Q: What chemical problem does this site pose for a binder?

A: The target, a HybE family [NiFe] hydrogenase assembly chaperone from Novosphingobium, offers a sheet and neighbouring loops where nonpolar side chains mingle with charges of both signs. A helical minibinder must cover the greasy parts without stranding polar groups. All structures and binding effects discussed here are computed, not measured.

Q: The target sequence is: MSDQAEPWASQVEAVFADIAQTRMVGVPVMNDALGVTMCGACERDGWRLGVLITPWFMNVLAFGPDDEAPARVGEKRHIALPSGAYEAIRGHEEALGFYWAISLFSPMFEFETMEVAIATADAAMAEIMTTPPAPAPEPKPALSRRALFRLNREYAA

The starting binder is: EDEILEEFKEEIEKRADDFEKYRKRVEDSGDPASKEEVRQTQNALSEMLILYESGNFEAVEKVYRQYFE

Predicted complex (target, then binder):
């Protein structure tokens, strides 16, 4: 299934591409080698999830069944995903409504090309959405450790 | 307000560059406490960027003062 076939993901890309050209113009954390794309868009347990790449962050965005609650922008919670629980921050865009953002990278200066950023996002999404095996001695990562080691390991239990 | 936003933009630039230098030094050292501090600083930067893009500038200032002053 192509991410381009997901209307909600395409709408997110369009909104953040507009933000990149408006609100974020002149903000010095912008990595001009990167554009905006959603990687690994999927739907699970009432959640619509994907990794959004922008010139200033790589975040998992989650639109879920709890979006009806009027949480304040900046509020935090944990979201249970197959690999563990992740701290998420409440965001809002008028065209998208409310969502939760799980930070993977900010800023994005270590990504020299969009191809590298996409590969990292795809690997991170695959790891996040994979249930770990039952406790075996020292599980080995099957994916890039850089995206996951920094942000996701605090909840390995 | 506009003055806070300009200060925010300038501090983000300064902190992003310093953060990358600091993160690399911490990675080389291997100190777990320093690695946690780097992670928390990265999360704060990400939070401010989400708040800024969402238009909640009052909250940007609050996070900024908590982590960078």
């Amino acid at each position: 299934m192509s991410d381009q076939a997901e209307p909600w993901a395409s709408q997110v890309e369009a909104v953040f591409a507009d933000i990149a050209q408006t609100r974020m113009v002149g903000v010095p954390v912008m990595n001009d080698a990167l554009g905006v794309t959603m990687c690994g868009a999927c739907e699970r347990d009432g959640w619509r999830l994907g990794v959004l790449i922008t010139p200033w962050f790589m975040n998992v965005l989650a639109f879920g069944p709890d979006d009806e609650a009027p949480a304040r922008v900046g509020e935090k919670r944990h979201i249970a995903l197959p690999s563990g629980a992740y701290e998420a921050i409440r965001g809002h865009e008028e065209a998208l409504g409310f969502y939760w953002a799980i930070s993977l990278f900010s800023p994005m200066f270590e990504f020299e090309t969009m191809e590298v950023a996409i590969a990292t996002a795809d690997a991170a999404m695959a790891e996040i959405m994979t249930t770990p095996p039952a406790p075996a001695p020292e599980p080995k990562p099957a994916l890039s450790r850089r995206a996951l080691f920094r942000l996701n390991r605090e909840y390995a239990a | 307000e506009d003055e806070i936003l300009e200060e925010f933009k300038e501090e983000i630039e300064k902190r992003a560059d310093d953060f990358e230098k600091y993160r690399k030094r911490v990675e080389d050292s291997g100190d777990p406490a320093s690695k946690e501090e780097v992670r928390q600083t990265q999360n704060a930067l990400s939070e401010m960027l989400i708040l800024y893009e969402s238009g909640n500038f009052e909250a940007v200032e609050k996070v900024y003062r908590q982590y960078f002053e």

What does D17R do? Asp17, in the binder's first helix, has no steady target contact.

A: It brings a large predicted gain and is carried forward. Arg17 rests against target Phe109, probably because its longer side chain reaches the ring. Binder Lys9 and Ala16 pick up target Pro28 and Pro107, and binder Glu20 hydrogen-bonds to the backbone of target Glu110, though binder Ser46 and Ser54 lose contacts.

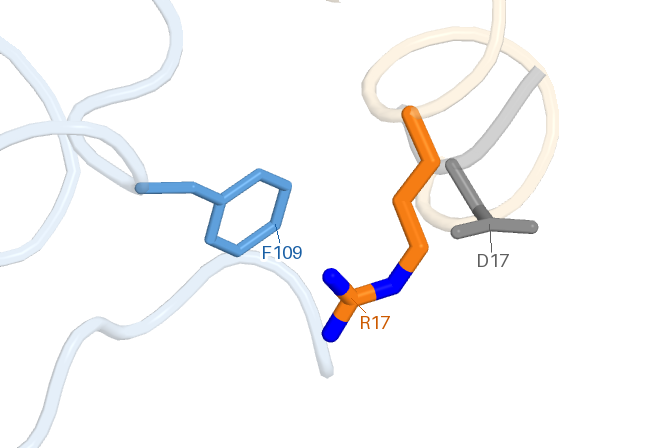
D17R beside target Phe109, with the old side chain gray, the new one orange and target residues blue. These views use one predicted model apiece and draw its polar contacts as dashes; some don't hold up in repeat predictions, and the text doesn't count them.

Q: What about L45V+S46E, in the second helix? Leu45 grazes target Ser106 and Pro107, while Ser46 brushes target Asn59, Ile89, Ser103 and Ser106.

A: In predicted binding, this variant scores below the best design so far. Val45 makes no steady contact, and Glu46 forms a salt bridge with target Lys76. The pose shifts, and binder Arg17 and Glu20 leave target Phe109, which may cost more than the bridge returns.

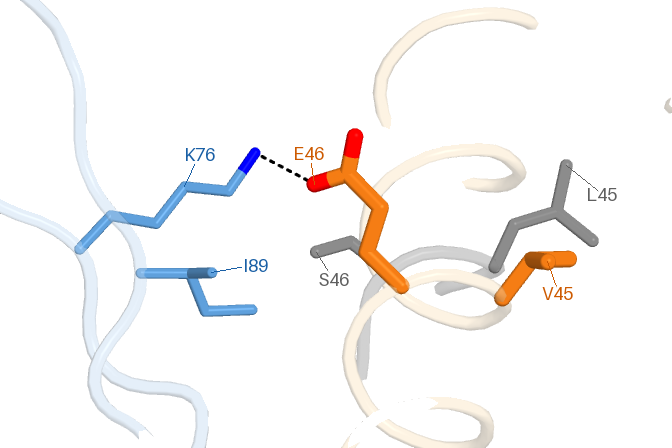
L45V+S46E near target Lys76 and Ile89, with the old binder laid onto the new pose.

Q: And R23Y+Y52V? Binder Arg23 forms a salt bridge with target Glu110, and binder Tyr52 lies against target Met24 and Val27.

A: The predicted effect is strongly negative. No reliable pose emerges, so new contacts cannot be described. Losing the charge pair, the broad aromatic surface or both could be responsible.

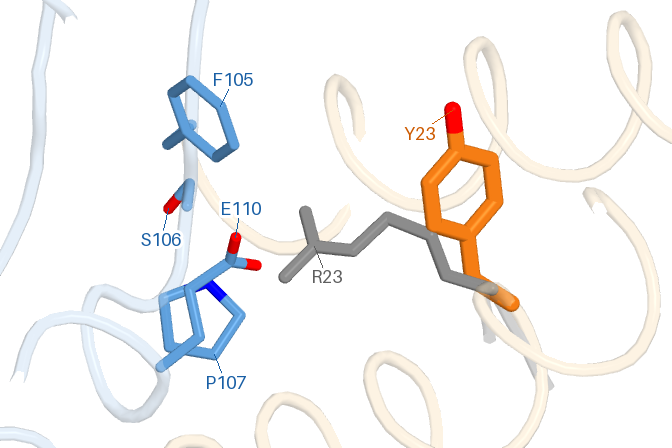
R23Y near target Phe105, Pro107 and Glu110, with the variant laid onto the earlier pose.

Q: How does I12L+E53D fare? Binder Ile12 touches target Val29. Binder Glu53 hydrogen-bonds to target Trp56 and, through a backbone interaction, to target Arg23, but sits near the like-charged target Glu93.

A: It is a poorer predicted binder. Leu12 still touches Val29, while Asp53 meets target Met24, keeps the Trp56 bond and remains near Glu93. The backbone bond to Arg23 disappears, which may matter, but neither substitution is tested alone.

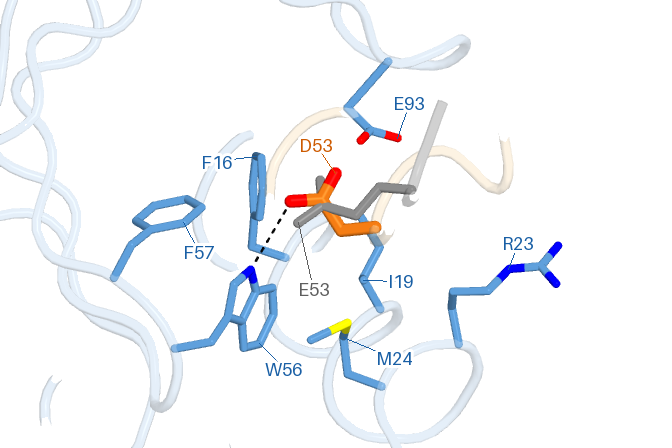
E53D among target Arg23, Met24, Trp56 and Glu93.

Q: What happens with Y52I+E53R, which replaces the tyrosine on target Met24 and Val27 and the glutamate near target Glu93?

A: A large predicted loss follows. Arg53 pairs with Glu93, hydrogen-bonds to target Tyr99 and contacts target Phe16, Ile19 and Met24. However, Ile52 has no steady partner, and binder Ile12 leaves target Val29. The missing tyrosine may outweigh the new salt bridge, or arginine may suit these largely nonpolar surroundings poorly.

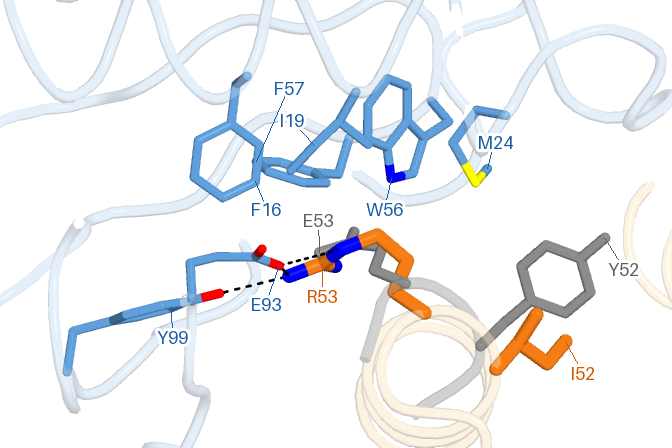
Y52I+E53R near target Phe16, Ile19, Met24, Glu93 and Tyr99.

Q: What of E47T? Binder Glu47 makes a salt bridge with target Lys76 and leans on target Ile89.

A: The variant is a much poorer predicted binder, with no dependable pose. Threonine is short and uncharged, so it probably cannot replace a side chain that both covers Ile89 and pairs with Lys76.

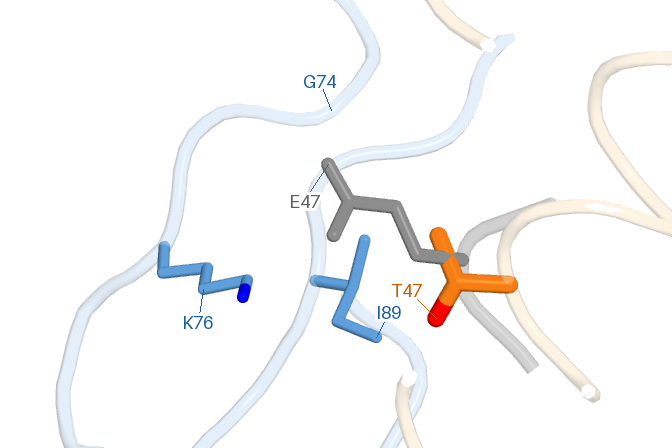
E47T near target Lys76 and Ile89, with the variant laid onto the earlier pose.

Q: How about F8M+I50V? Binder Phe8 has no steady target contact, and binder Ile50 sits on target Ile89.

A: Its predicted binding scores far below the best design so far. Met8 stays out of steady contact and Val50 still meets Ile89, but binder Lys9, Ile12 and Glu20 lose interactions. Valine may fill the space less well, or Phe8 may support the binder's own fold. The contacts do not settle it.

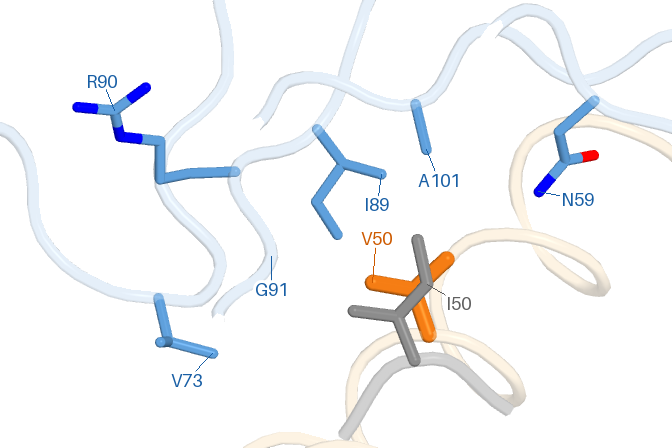
I50V near target Asn59, Val73, Ile89 and Ala101.

Q: What does A16V do, where the binder's alanine rests on target Pro107?

A: The predicted loss is large. Val16 touches target Phe109 instead, while binder Arg17 loses that ring, Glu20 its bond to the target Glu110 backbone, and Lys9 its contact with target Pro28. A bulkier side chain seems to keep the first helix from seating closely.

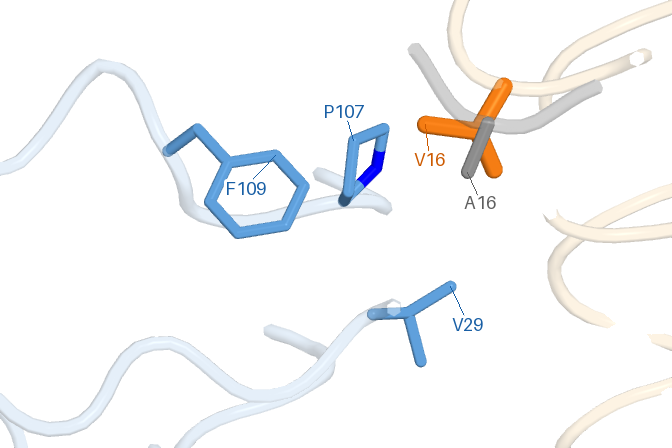
A16V among target Val29, Pro107 and Phe109.

Q: And K9I+E47D? Binder Lys9 touches target Pro28, and Glu47 engages target Lys76 and Ile89.

A: Here the predicted effect is negative. Ile9 contacts target Val27 instead, and Asp47 retains both partners. Binder Gln42 loses a hydrogen bond to the target Ser103 backbone, and binder Leu51 leaves target Val73. The shorter acid might pull the second helix out of position, though either substitution could contribute.

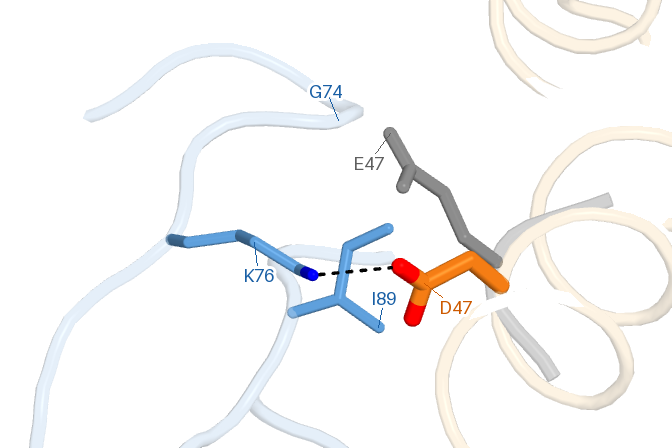
E47D beside target Lys76 and Ile89.

Q: What comes of A16Q+N43M? Binder Ala16 lies on target Pro107, and binder Asn43 hydrogen-bonds to target Glu87.

A: This is a far poorer predicted binder. Gln16 reaches target Val29 and Pro107, and Met43 trades the hydrogen bond for packing against target Lys76, Glu87 and Ile89. Binder Lys9 and Glu20 lose the same interactions as with A16V, again suggesting crowding at position 16, although Met43 may share the blame.

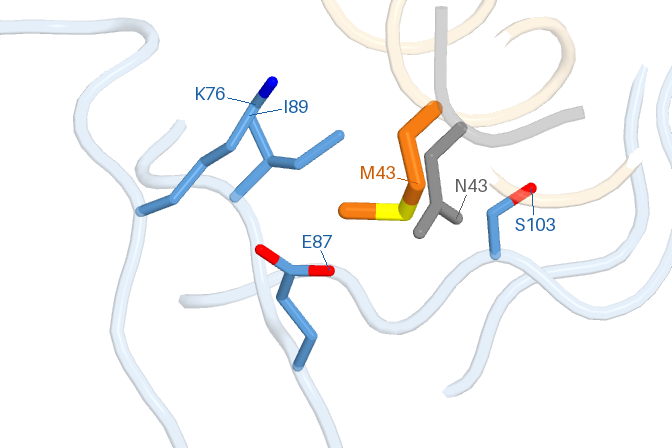
N43M near target Lys76, Glu87 and Ile89.

Q: How does E53I fare? That glutamate bonds to target Trp56 and Arg23, close to target Glu93.

A: It gives a predicted gain and joins D17R in the best design so far. Ile53 nestles against target Ile19, Arg23, Met24 and Trp56, keeping the backbone bond to Arg23. Binder Leu45, Ser46 and Leu49 gain contacts with target Ser106, Asn59 and Phe57, respectively. Unlike aspartate or arginine, isoleucine brings no charge into this mostly nonpolar pocket, which plausibly repays the lost Trp56 hydrogen bond.

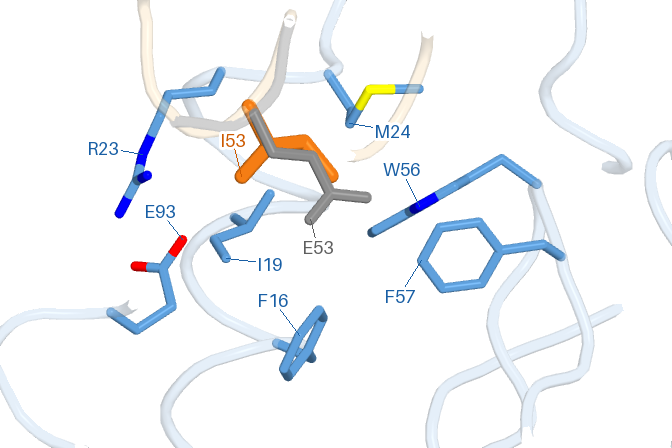
E53I among target Ile19, Arg23, Met24, Trp56 and Glu93.

Q: What about Q42S+E47Y? Binder Gln42 hydrogen-bonds to target Ser103 and the Leu104 backbone and touches target Phe105 and Ser106. Glu47 pairs with target Lys76.

A: The result is a large predicted loss. Ser42 bonds only to the Ser106 backbone, and Tyr47 lies against Lys76 and Ile89 without a salt bridge. Binder Ile50 also leaves target Ile89. Both substitutions give up polar interactions that probably position the second helix.

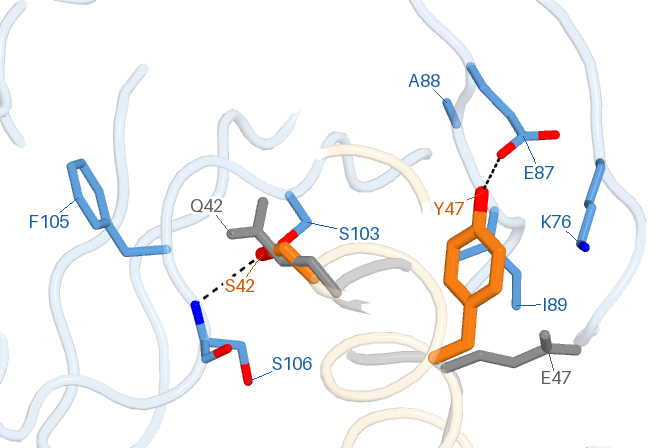
Q42S+E47Y near target Lys76, Ile89, Ser103 and Ser106.

Q: And R23I, at the binder arginine that pairs with target Glu110?

A: In predicted binding it scores well below the best design so far, and by a wide margin. Ile23 has no steady target contact, and binder Gln42 loses a bond to target Ser103. This lone substitution suggests that arginine's reach and charge matter, consistent with the tyrosine variant.

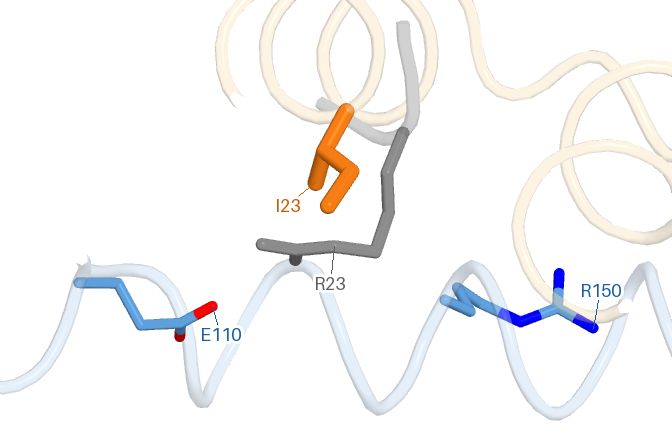
R23I near target Glu110 and Arg150.

Q: What does E13W+R17M do? Binder Glu13 touches target Pro28, and Arg17 rests on target Phe109.

A: Its predicted effect is negative. Trp13 covers target Val27 and Pro28, and Met17 keeps Phe109. Yet binder Lys9 loses Pro28, binder Arg39 loses a salt bridge to target Glu87, and Gln42 loses its bond to the target Ser103 backbone. Tryptophan may displace its neighbour, or arginine may offer more than packing.

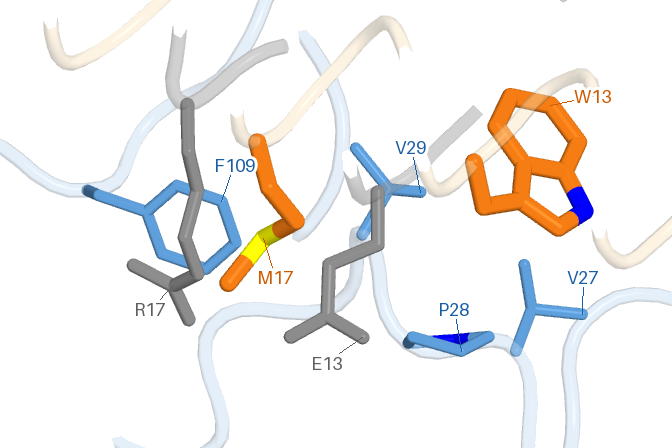
E13W+R17M near target Val27, Pro28 and Phe109.

Q: How about K9L+F19H? Binder Lys9 contacts target Pro28, and binder Phe19 contacts target Pro107.

A: This variant is a better predicted binder, and both substitutions are kept. Leu9 spans target Val27 and Pro28, while His19 only skims target Ser106 and Pro107, and binder Glu20 gains Pro107. Leucine plausibly fits that nonpolar loop better than lysine, or the isoleucine that reached only Val27, but the credit cannot be divided.

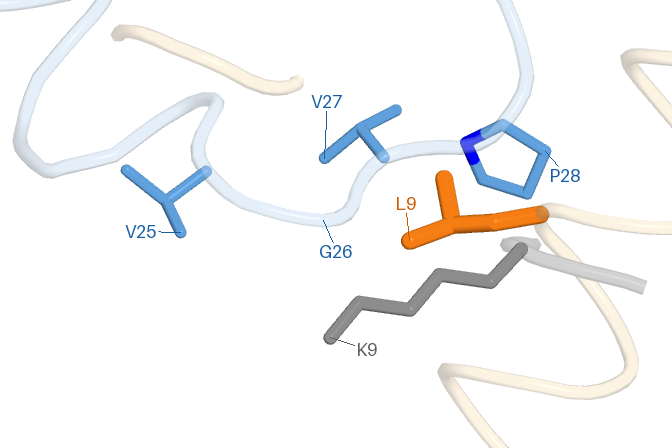
K9L beside target Val27 and Pro28.

Q: What happens with E20R+R39E? Binder Glu20 lies along target Pro107, Phe109 and Glu110, bonding to the backbone of the latter two despite Glu110's like charge. Binder Arg39 pairs with target Glu154.

A: The predicted effect is strongly negative. Arg20 merely touches Glu110, and Glu39 just grazes target Arg145. Arginine cannot accept hydrogen bonds from backbone amides as a carboxylate can, and the Glu154 salt bridge is gone too. Either change could explain the loss.

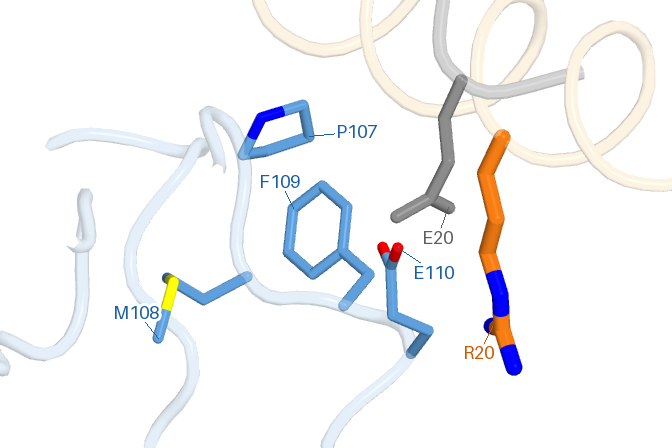
E20R near target Pro107, Phe109 and Glu110.

Q: Which design is best overall?

A: The one carrying K9L+D17R+F19H+E53I. It is a far better predicted binder than the start, with a confidently modelled interface.

Its sequence is: EDEILEEFLEEIEKRARDHEKYRKRVEDSGDPASKEEVRQTQNALSEMLILYISGNFEAVEKVYRQYFE

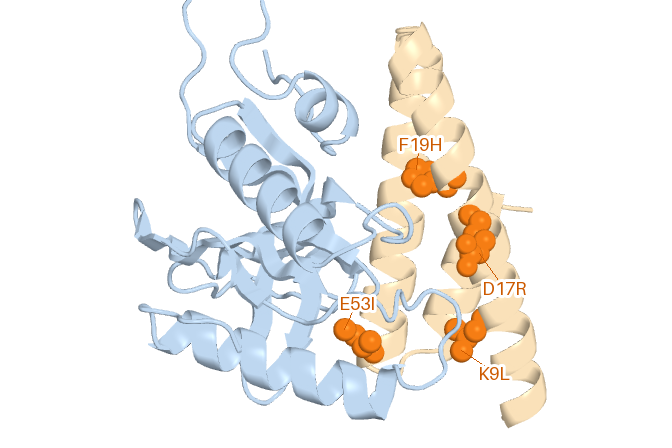
The final complex, with the target pale blue, the binder pale orange and side chains that differ from the start as orange spheres.

Q: What does this target want from a binder?

A: On the first helix, the predictions favor a small Ala16 against target Pro107, a long Arg17 on target Phe109, and Arg23 paired with target Glu110. With less certainty, since they change only in pairs, they favor Leu9 on target Val27 and Pro28, and Glu20 bonding to the backbone around target Phe109.

On the second helix, they favor Glu47 reaching target Lys76 and a nonpolar Ile53 against target Ile19 and Met24. Paired variants also support keeping Ile50 on target Ile89, aromatic Tyr52 on target Met24 and Val27, and the polar contacts of binder Arg39, Gln42 and Asn43.

The predictions argue against bulk at binder position 16, charge at 53, and removing the charges at 23 and 47. They also discourage adding a salt bridge or extra packing at the expense of the contacts that seat the helices.